# Mutational analysis of a minibinder against a Rhodobacterales receiver domain

An arginine, flexible and positively charged, projects from a helix at the binding site of the target, a response regulator receiver domain-containing protein from Rhodobacterales. Around it lie a loop and a further helical stretch, both bearing aromatic side chains. The starting design, a 79-residue minibinder, met this surface with its first and fourth helices. All structures and binding effects described here were predicted, and none was measured.

Target sequence: MALILLLEDEFDQAVLFQEYLSREGHETRICTGAREAMQYLAATPHDLVITDIFVRDRGAVVPDGGLRLIGSIRRAWKPEGCATPANVPILAVSGAFDGPSKEYFLEQAQAIGADLALPKPVEPEALHEALEKLLSA

Starting binder sequence: GEEEVIAFLKALLLDIIEDYQGNEEFIKKVSELYEEIVADPSDENVEKAKKYLKENSQYADYLNRFVDAAAYLVKLKNQ

Predicted starting complex, target first:
Amino acid sequence: MALILLLEDEFDQAVLFQEYLSREGHETRICTGAREAMQYLAATPHDLVITDIFVRDRGAVVPDGGLRLIGSIRRAWKPEGCATPANVPILAVSGAFDGPSKEYFLEQAQAIGADLALPKPVEPEALHEALEKLLSA
Amino acid sequence: GEEEVIAFLKALLLDIIEDYQGNEEFIKKVSELYEEIVADPSDENVEKAKKYLKENSQYADYLNRFVDAAAYLVKLKNQ
Repeated sequence: MALILLLEDEFDQAVLFQEYLSREGHETRICTGAREAMQYLAATPHDLVITDIFVRDRGAVVPDGGLRLIGSIRRAWKPEGCATPANVPILAVSGAFDGPSKEYFLEQAQAIGADLALPKPVEPEALHEALEKLLSA
Repeated sequence: GEEEVIAFLKALLLDIIEDYQGNEEFIKKVSELYEEIVADPSDENVEKAKKYLKENSQYADYLNRFVDAAAYLVKLKNQ
């Protein structure tokens, strides 16, 4: 059983992720922003982070999404007294990974520290494969 | 799109602010570059950021990503 932090601001998608992860025997902590996610990661050991790259507030993309979270964990993260290690596995997800700028955002997600990236909608088989890779390491 | 690139630029700026607390000059300059680029995504404003990067290579890790994102924003605007 792994404890997984999920940054996903769309409720229906968060519930779908949580249901898939529960069927695989994992517990999920759902967050809607990077600041909230960092608080949970500091307080409790997590085995995996799944994060949407972008979060919206009232329809507008705000800088409280996964690019902010990944960067904070990998570079700005202060692990002194933090329960989750700075090298925690990270799966990035986004509709931007299947859009007109997909190559750019895939490159940026990897460059700032995501271990894997999947386009939304995330298919169950792709999620299963990602979990096997990230949790077995 | 342009909205996502602007959010990425802001995320980089916030990371810089956290990592370089106490370096008020650096933070002020990058914040000014950010605001200029977002207000007017143009080759001129990207070149300001590139010159700053060349003059301050000790910050290259963050400034390279910032400049790259700013240049990409101009590219998207011109499409």

Each variant was made from the working design, the best obtained up to that point, and compared with it. Mutated residues always belong to the binder, and the residues they contact to the target.

(1) Asp15, which formed a salt bridge with the target's Arg68 from the first helix, was mutated to His. Predicted affinity did not depart appreciably from that of the working design, which was retained. The binder adopted a different pose, with His15 against Pro63, so the result said little about the value of the original bridge.

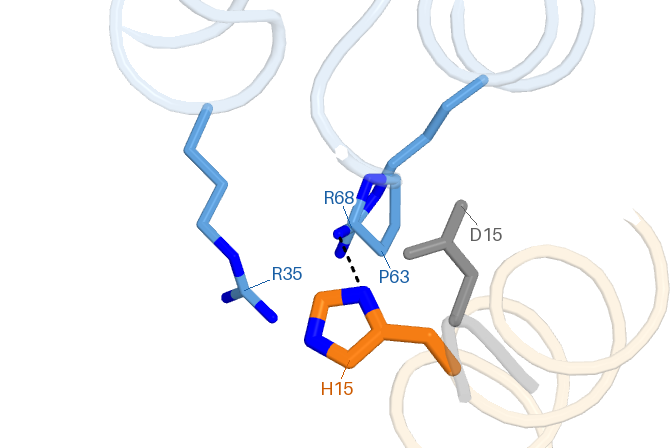
Asp15 to His near target Arg35, Pro63 and Arg68, with the old binder laid onto the new pose, the old side chain gray, the new one orange and target residues blue. Each close-up shows one of several predicted models, with close polar atoms joined by dashes; the discussion ignores those that don't recur across predictions.

(2) Phe8, in the first helix, packed against the target's Leu67 and Gln108 and was mutated to Ile. The variant was predicted to bind better and became the working design. Ile8 kept those partners and added Phe54 and Phe105, while the binder's Ala11 reached Leu67. The branched side chain probably settled more closely into this hydrophobic patch, outweighing the loss of a salt bridge from the binder's Glu18 to Arg35.

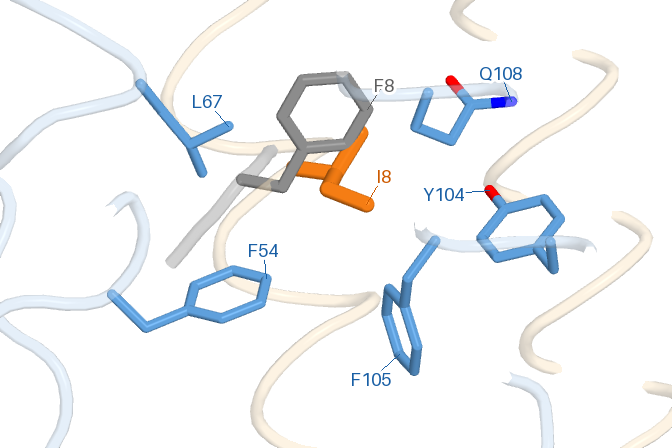
Phe8 to Ile, with target Phe54, Leu67, Tyr104, Phe105 and Gln108.

(3) Ala7 to Gly, Arg65 to Phe and Asp68 to Met were combined. Ala7 had packed on the target's Phe54 and Val61, Arg65 lay near the like-charged Arg75, and Asp68 grazed Tyr104 and Gln108. In the modelled complex, the combination reduced affinity and was discarded. Phe65 reached Leu67 and Ile112, and Met68 met Gln108, but Gly7 made little contact and the pose shifted. The binder's Glu3 lost its hold on Arg56 and Val61, which may have cost more than the new packing returned.

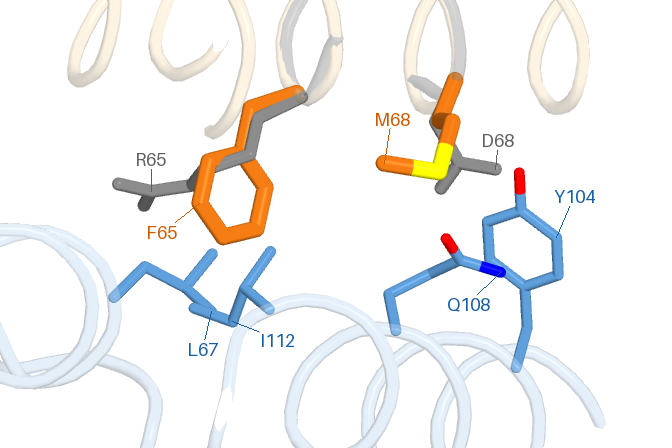
Arg65 to Phe and Asp68 to Met, with the old binder laid onto the new pose, near target Leu67, Tyr104, Gln108 and Ile112.

(4) Tyr72, in the fourth helix, was mutated to Phe. It had hydrogen-bonded to the target's Ser101 and packed on that residue and Tyr104. The variant was predicted to be as effective a binder as the working design, and was not adopted. Phe72 preserved the packing without the hydrogen bond, suggesting that the hydroxyl contributed little.

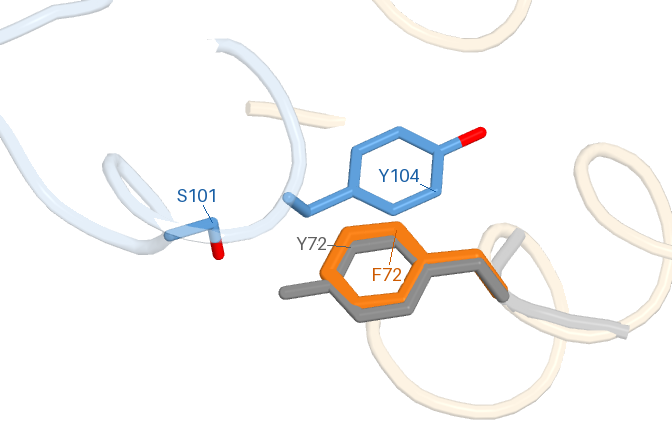
Tyr72 to Phe, with target Ser101 and Tyr104.

(5) Ala7 to Ile, Ile8 to Phe and Asp68 to Lys were introduced together. The old residues had respectively contacted the target's Phe54 and Val61, filled the Leu67 patch, and brushed Tyr104 and Gln108. Predicted affinity declined, and the working design stood. Ile7 extended to Val62 and Pro63, but Phe8 exchanged Phe54 for Ile112, and the binder's Glu3 lost its bridge to Arg56. Reversing the second variant was a plausible cause, though it was not isolated.

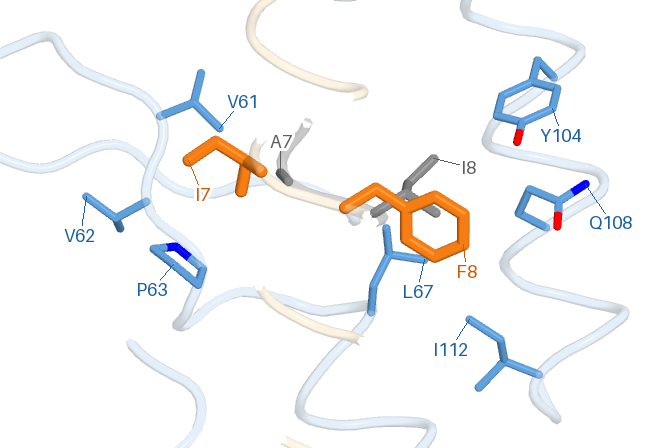
Ile8 to Phe and Ala7 to Ile, with target Val61, Val62, Pro63, Leu67, Tyr104, Gln108 and Ile112.

(6) This variant combined Gly1 to Ala, Leu14 to Tyr and Tyr72 to Asp. Gly1 had lain at the edge of the target's Phe105, Leu14 against Arg68, and Tyr72 against Ser101 and Tyr104. It was predicted to bind far worse and was dropped. No reliable pose emerged. Replacing an aromatic ring with a short acid could have removed useful packing, although the other mutations may have contributed.

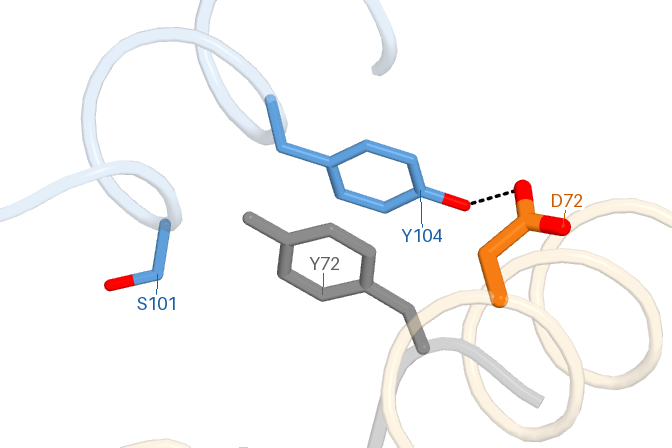
Tyr72 to Asp, with target Ser101 and Tyr104.

(7) Ala11, which rested on the target's Leu67, was mutated to Val. The change was neutral for computed affinity and was not carried forward. Val11 additionally reached Pro63 and Arg68, so there was apparently room for a larger side chain, but the extra contact brought no clear benefit.

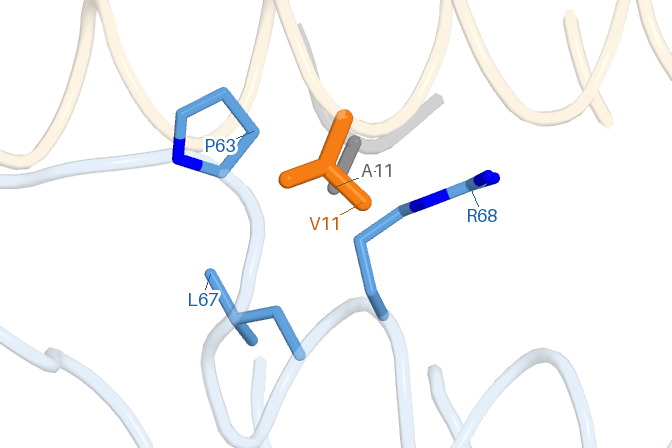
Ala11 to Val, with target Pro63, Leu67 and Arg68.

(8) Glu4 to Leu, Ala7 to Pro, Ala11 to Ile and Asp68 to Glu were combined. Glu4 had bridged to the target's Arg56 and packed on Phe54 and Phe105; the alanines touched Phe54, Val61 and Leu67, and Asp68 was peripheral. The variant was a far weaker predicted binder and was rejected. It could not be placed with confidence. Loss of the Glu4 charge and a helix-disrupting proline were both credible explanations.

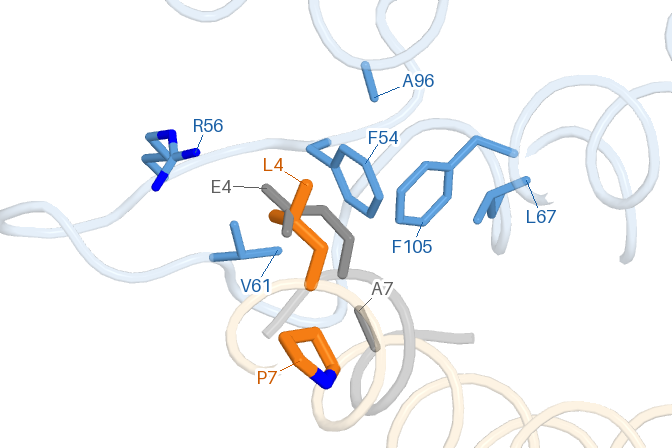
Glu4 to Leu and Ala7 to Pro, with target Phe54, Arg56, Val61, Leu67, Ala96 and Phe105.

(9) Glu18, a salt-bridge partner of the target's Arg68 in the first helix, was mutated to Leu. Computed affinity fell below that of the working design, which was kept. Leu18 only skimmed Trp77, apparently a poor exchange for a complementary charge.

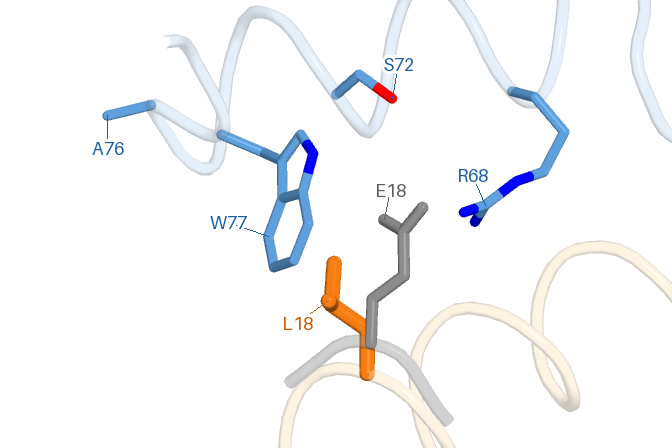
Glu18 to Leu, with target Arg68, Ser72, Ala76 and Trp77.

(10) Glu3 to Tyr, Asp19 to Gln and Asp68 to Ser were made together. Glu3 had bridged to the target's Arg56, packed on Val61 and hydrogen-bonded to its backbone, whereas both aspartates made only marginal contact. The variant was expected to bind worse and was set aside. Tyr3 found no stable partner, and Gln19 and Ser68 remained marginal, making the loss of Glu3 the likeliest cause.

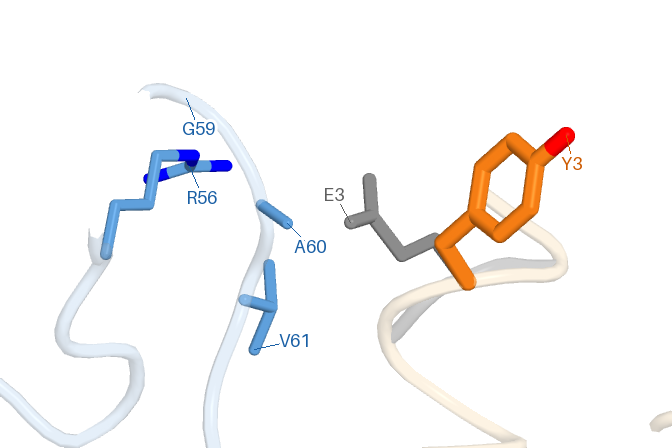
Glu3 to Tyr, with target Arg56, Gly59, Ala60 and Val61.

(11) Glu4, which paired with the target's Arg56 and lay against Phe54 and Phe105, was mutated to Asp. The mutation sharply reduced predicted affinity and was discarded. No dependable pose was obtained. Since the charge was unchanged, the position probably needed the reach of glutamate, or its greater tendency to form a helix.

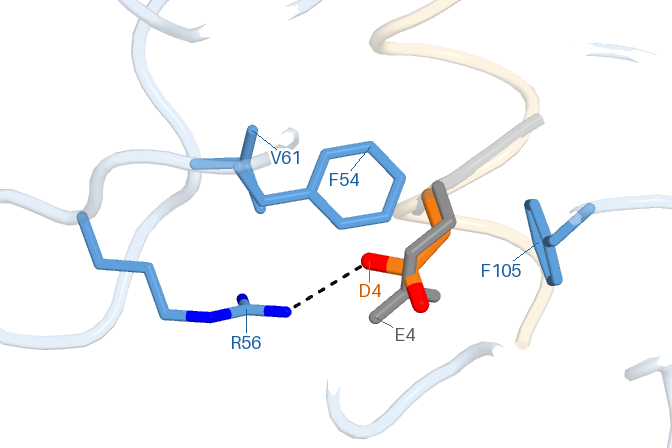
Glu4 to Asp, with target Phe54, Arg56, Val61 and Phe105.

(12) Glu18, still paired with the target's Arg68, was mutated to Asp. The variant was a stronger predicted binder and replaced the working design. Asp18 maintained the salt bridge and also packed on Trp77. Taken with the leucine result, this suggested that the position favored an acid, and that a shorter one fitted the space better.

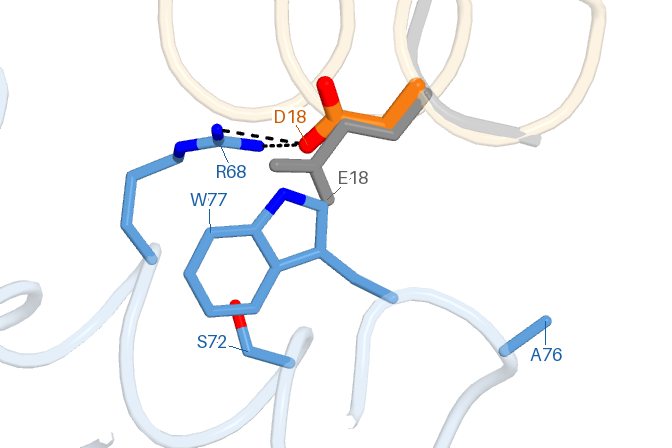
Glu18 to Asp, with target Arg68, Ser72, Ala76 and Trp77.

(13) Val5, which packed on the target's Phe105 from the first helix, was mutated to Trp. Predicted affinity declined, leaving the working design unchanged. The binder took a different pose, with Trp5 against Asp98, perhaps because the indole was too bulky for the space beside Phe105.

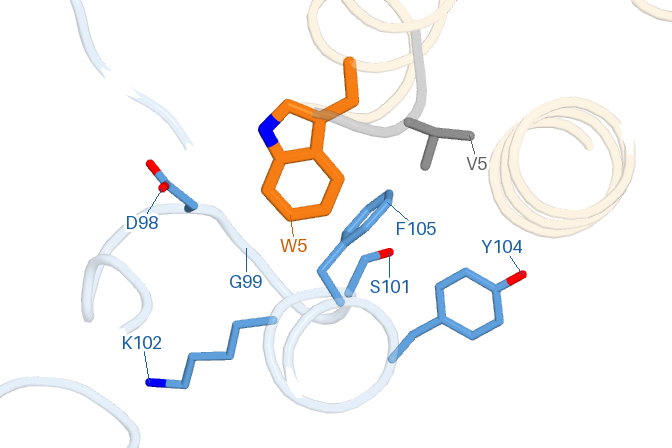
Val5 to Trp, with target Asp98, Gly99, Ser101, Lys102, Tyr104 and Phe105.

(14) Glu3 to Leu, Asp15 to Glu and Tyr62 to Glu were combined. Glu3 had held the target's Arg56 and Val61, Asp15 bridged to Arg68 and Arg75, and Tyr62 packed on and hydrogen-bonded to Arg75. The variant was predicted to bind much worse and was dropped. Its pose was unresolved. Polar contacts in separate parts of the interface had been altered at once, so no single mutation could be blamed.

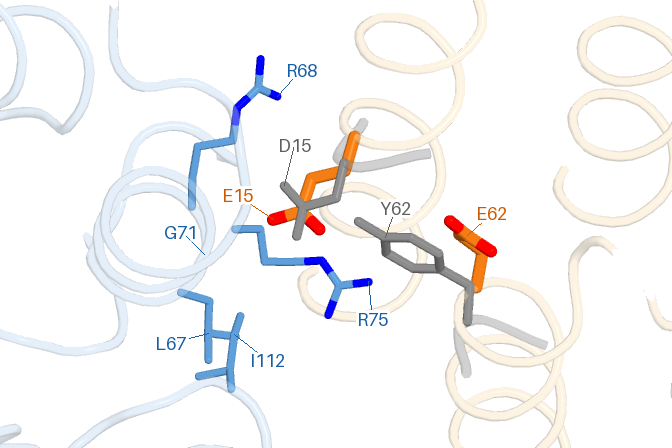
Asp15 to Glu and Tyr62 to Glu, with target Leu67, Arg68, Gly71, Arg75 and Ile112.

(15) Val5 to Ala, Ile8 to Tyr and Ala11 to Val were introduced together. Val5 had touched the target's Phe105, Ile8 contacted Phe54, Leu67, Phe105 and Gln108, and Ala11 lay on Leu67. The combination enhanced modelled affinity and became the working design. Tyr8 traded Phe54 for Tyr104 and hydrogen-bonded to Gln108, Val11 again added Pro63 and Arg68, and Ala5 largely withdrew from Phe105. The binder's Asp68 also gained a hydrogen bond to Tyr104. Because Val11 alone had been neutral and Phe8 less favorable than Ile8, the tyrosine hydroxyl or the room left by Ala5 may have mattered, but neither was tested separately.

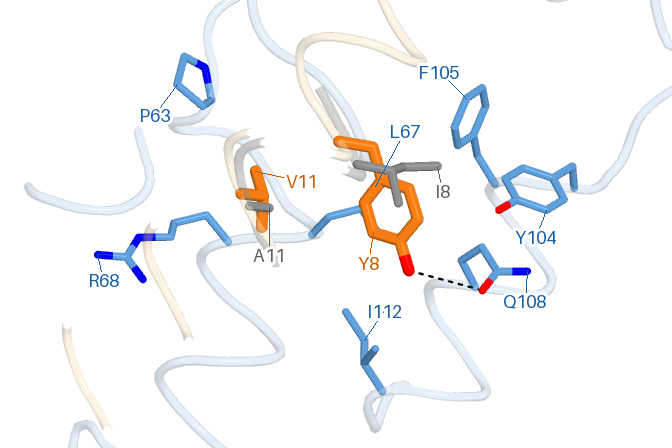
Ile8 to Tyr and Ala11 to Val, with target Pro63, Leu67, Arg68, Tyr104, Phe105, Gln108 and Ile112.

(16) Ala7 to Glu, Val11 to Ala and Ser31 to Asp were combined. Ala7 had lightly touched the target's Phe54 and Val61 to Pro63, Val11 packed on Pro63, Leu67 and Arg68, and Ser31 had no stable contact. The variant was a far weaker predicted binder and was rejected. The pose shifted, Glu7 and Asp31 found no lasting partners, Ala11 only grazed Pro63, and the binder's Glu3 released Arg56 and Val61. A charge facing the nonpolar loop residues may have displaced the helix.

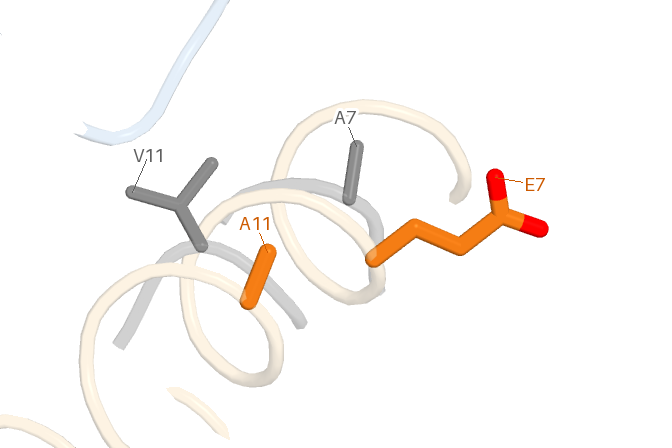
Val11 to Ala and Ala7 to Glu, with the old binder laid onto the new pose and no target residue close enough to be drawn.

(17) Ala7 to Val, Gln21 to Pro, Asn64 to Lys and Tyr72 to Phe were made together. Ala7 had skirted the target's loop and Tyr72 packed on Tyr104 and Phe105, while Gln21 and Asn64 made no steady contact. Predicted affinity improved, and the variant became the working design. Val7 packed on Phe54, Val61, Val62 and Pro63, Phe72 added Ser101, and Pro21 and Lys64 stayed out of contact. Fuller packing against the loop was a reasonable explanation, although Ile7 had made the same contacts in the less favorable fifth variant.

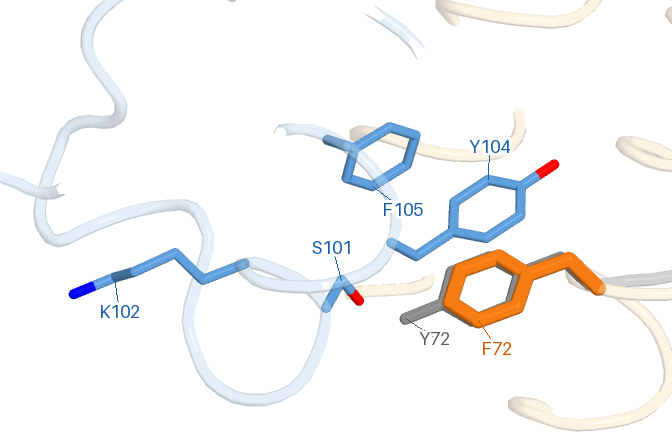
Tyr72 to Phe, with target Ser101, Lys102, Tyr104 and Phe105.

(18) Asp61, in the fourth helix and by then without a stable target contact, was mutated to Lys. The prediction showed neither gain nor loss in binding, and the mutation was not retained. Lys61 also lacked a partner, which probably explained the tolerance of charge reversal. A new hydrogen bond from the backbone of the binder's Ala69 to Tyr104 had no evident effect.

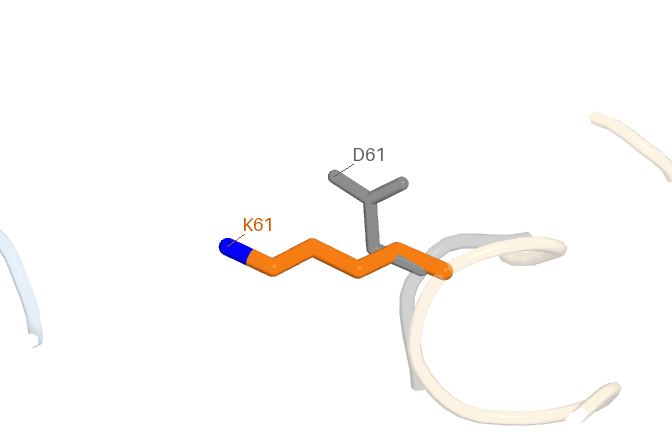
Asp61 to Lys, with no target residue close enough to be drawn.

The best design overall was the seventeenth variant, which had a confidently modelled interface and was predicted to bind far better than the starting design. It carried Ala5, Val7, Tyr8, Val11, Asp18, Pro21, Lys64 and Phe72.

Final binder sequence: GEEEAIVYLKVLLLDIIDDYPGNEEFIKKVSELYEEIVADPSDENVEKAKKYLKENSQYADYLKRFVDAAAFLVKLKNQ

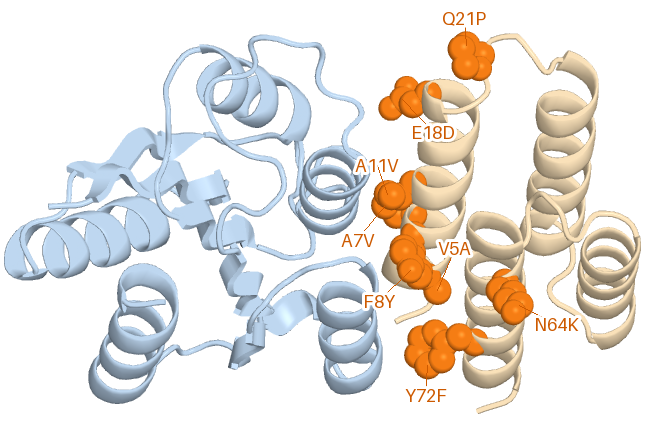
The whole final complex, with the target pale blue, the binder pale orange and side chains that differ from the start as orange spheres.

The predictions favored a first helix with a largely hydrophobic middle and acidic residues on either side. At one end, the binder's Glu3 and Glu4 engaged the target's Arg56, and position 4 needed glutamate rather than aspartate. At the other, Asp15, Asp18 and Asp19 met the positive surface formed by Arg68 and Arg75, with the shorter acid preferred at position 18. Between them, Val7 and Val11 covered the target's loop and Leu67, while position 8 favored Ile or, alongside Ala5 and Val11, a Tyr able to hydrogen-bond to Gln108. On the fourth helix, either Tyr or Phe at position 72 served to pack against Tyr104.

The predictions disfavored Trp at binder position 5, Asp at position 4 and Leu at position 18. On the less direct evidence of combined mutations, they also argued against replacing Glu3, placing Gly, Pro or Glu at position 7, and exchanging the ring at position 72 for an acid.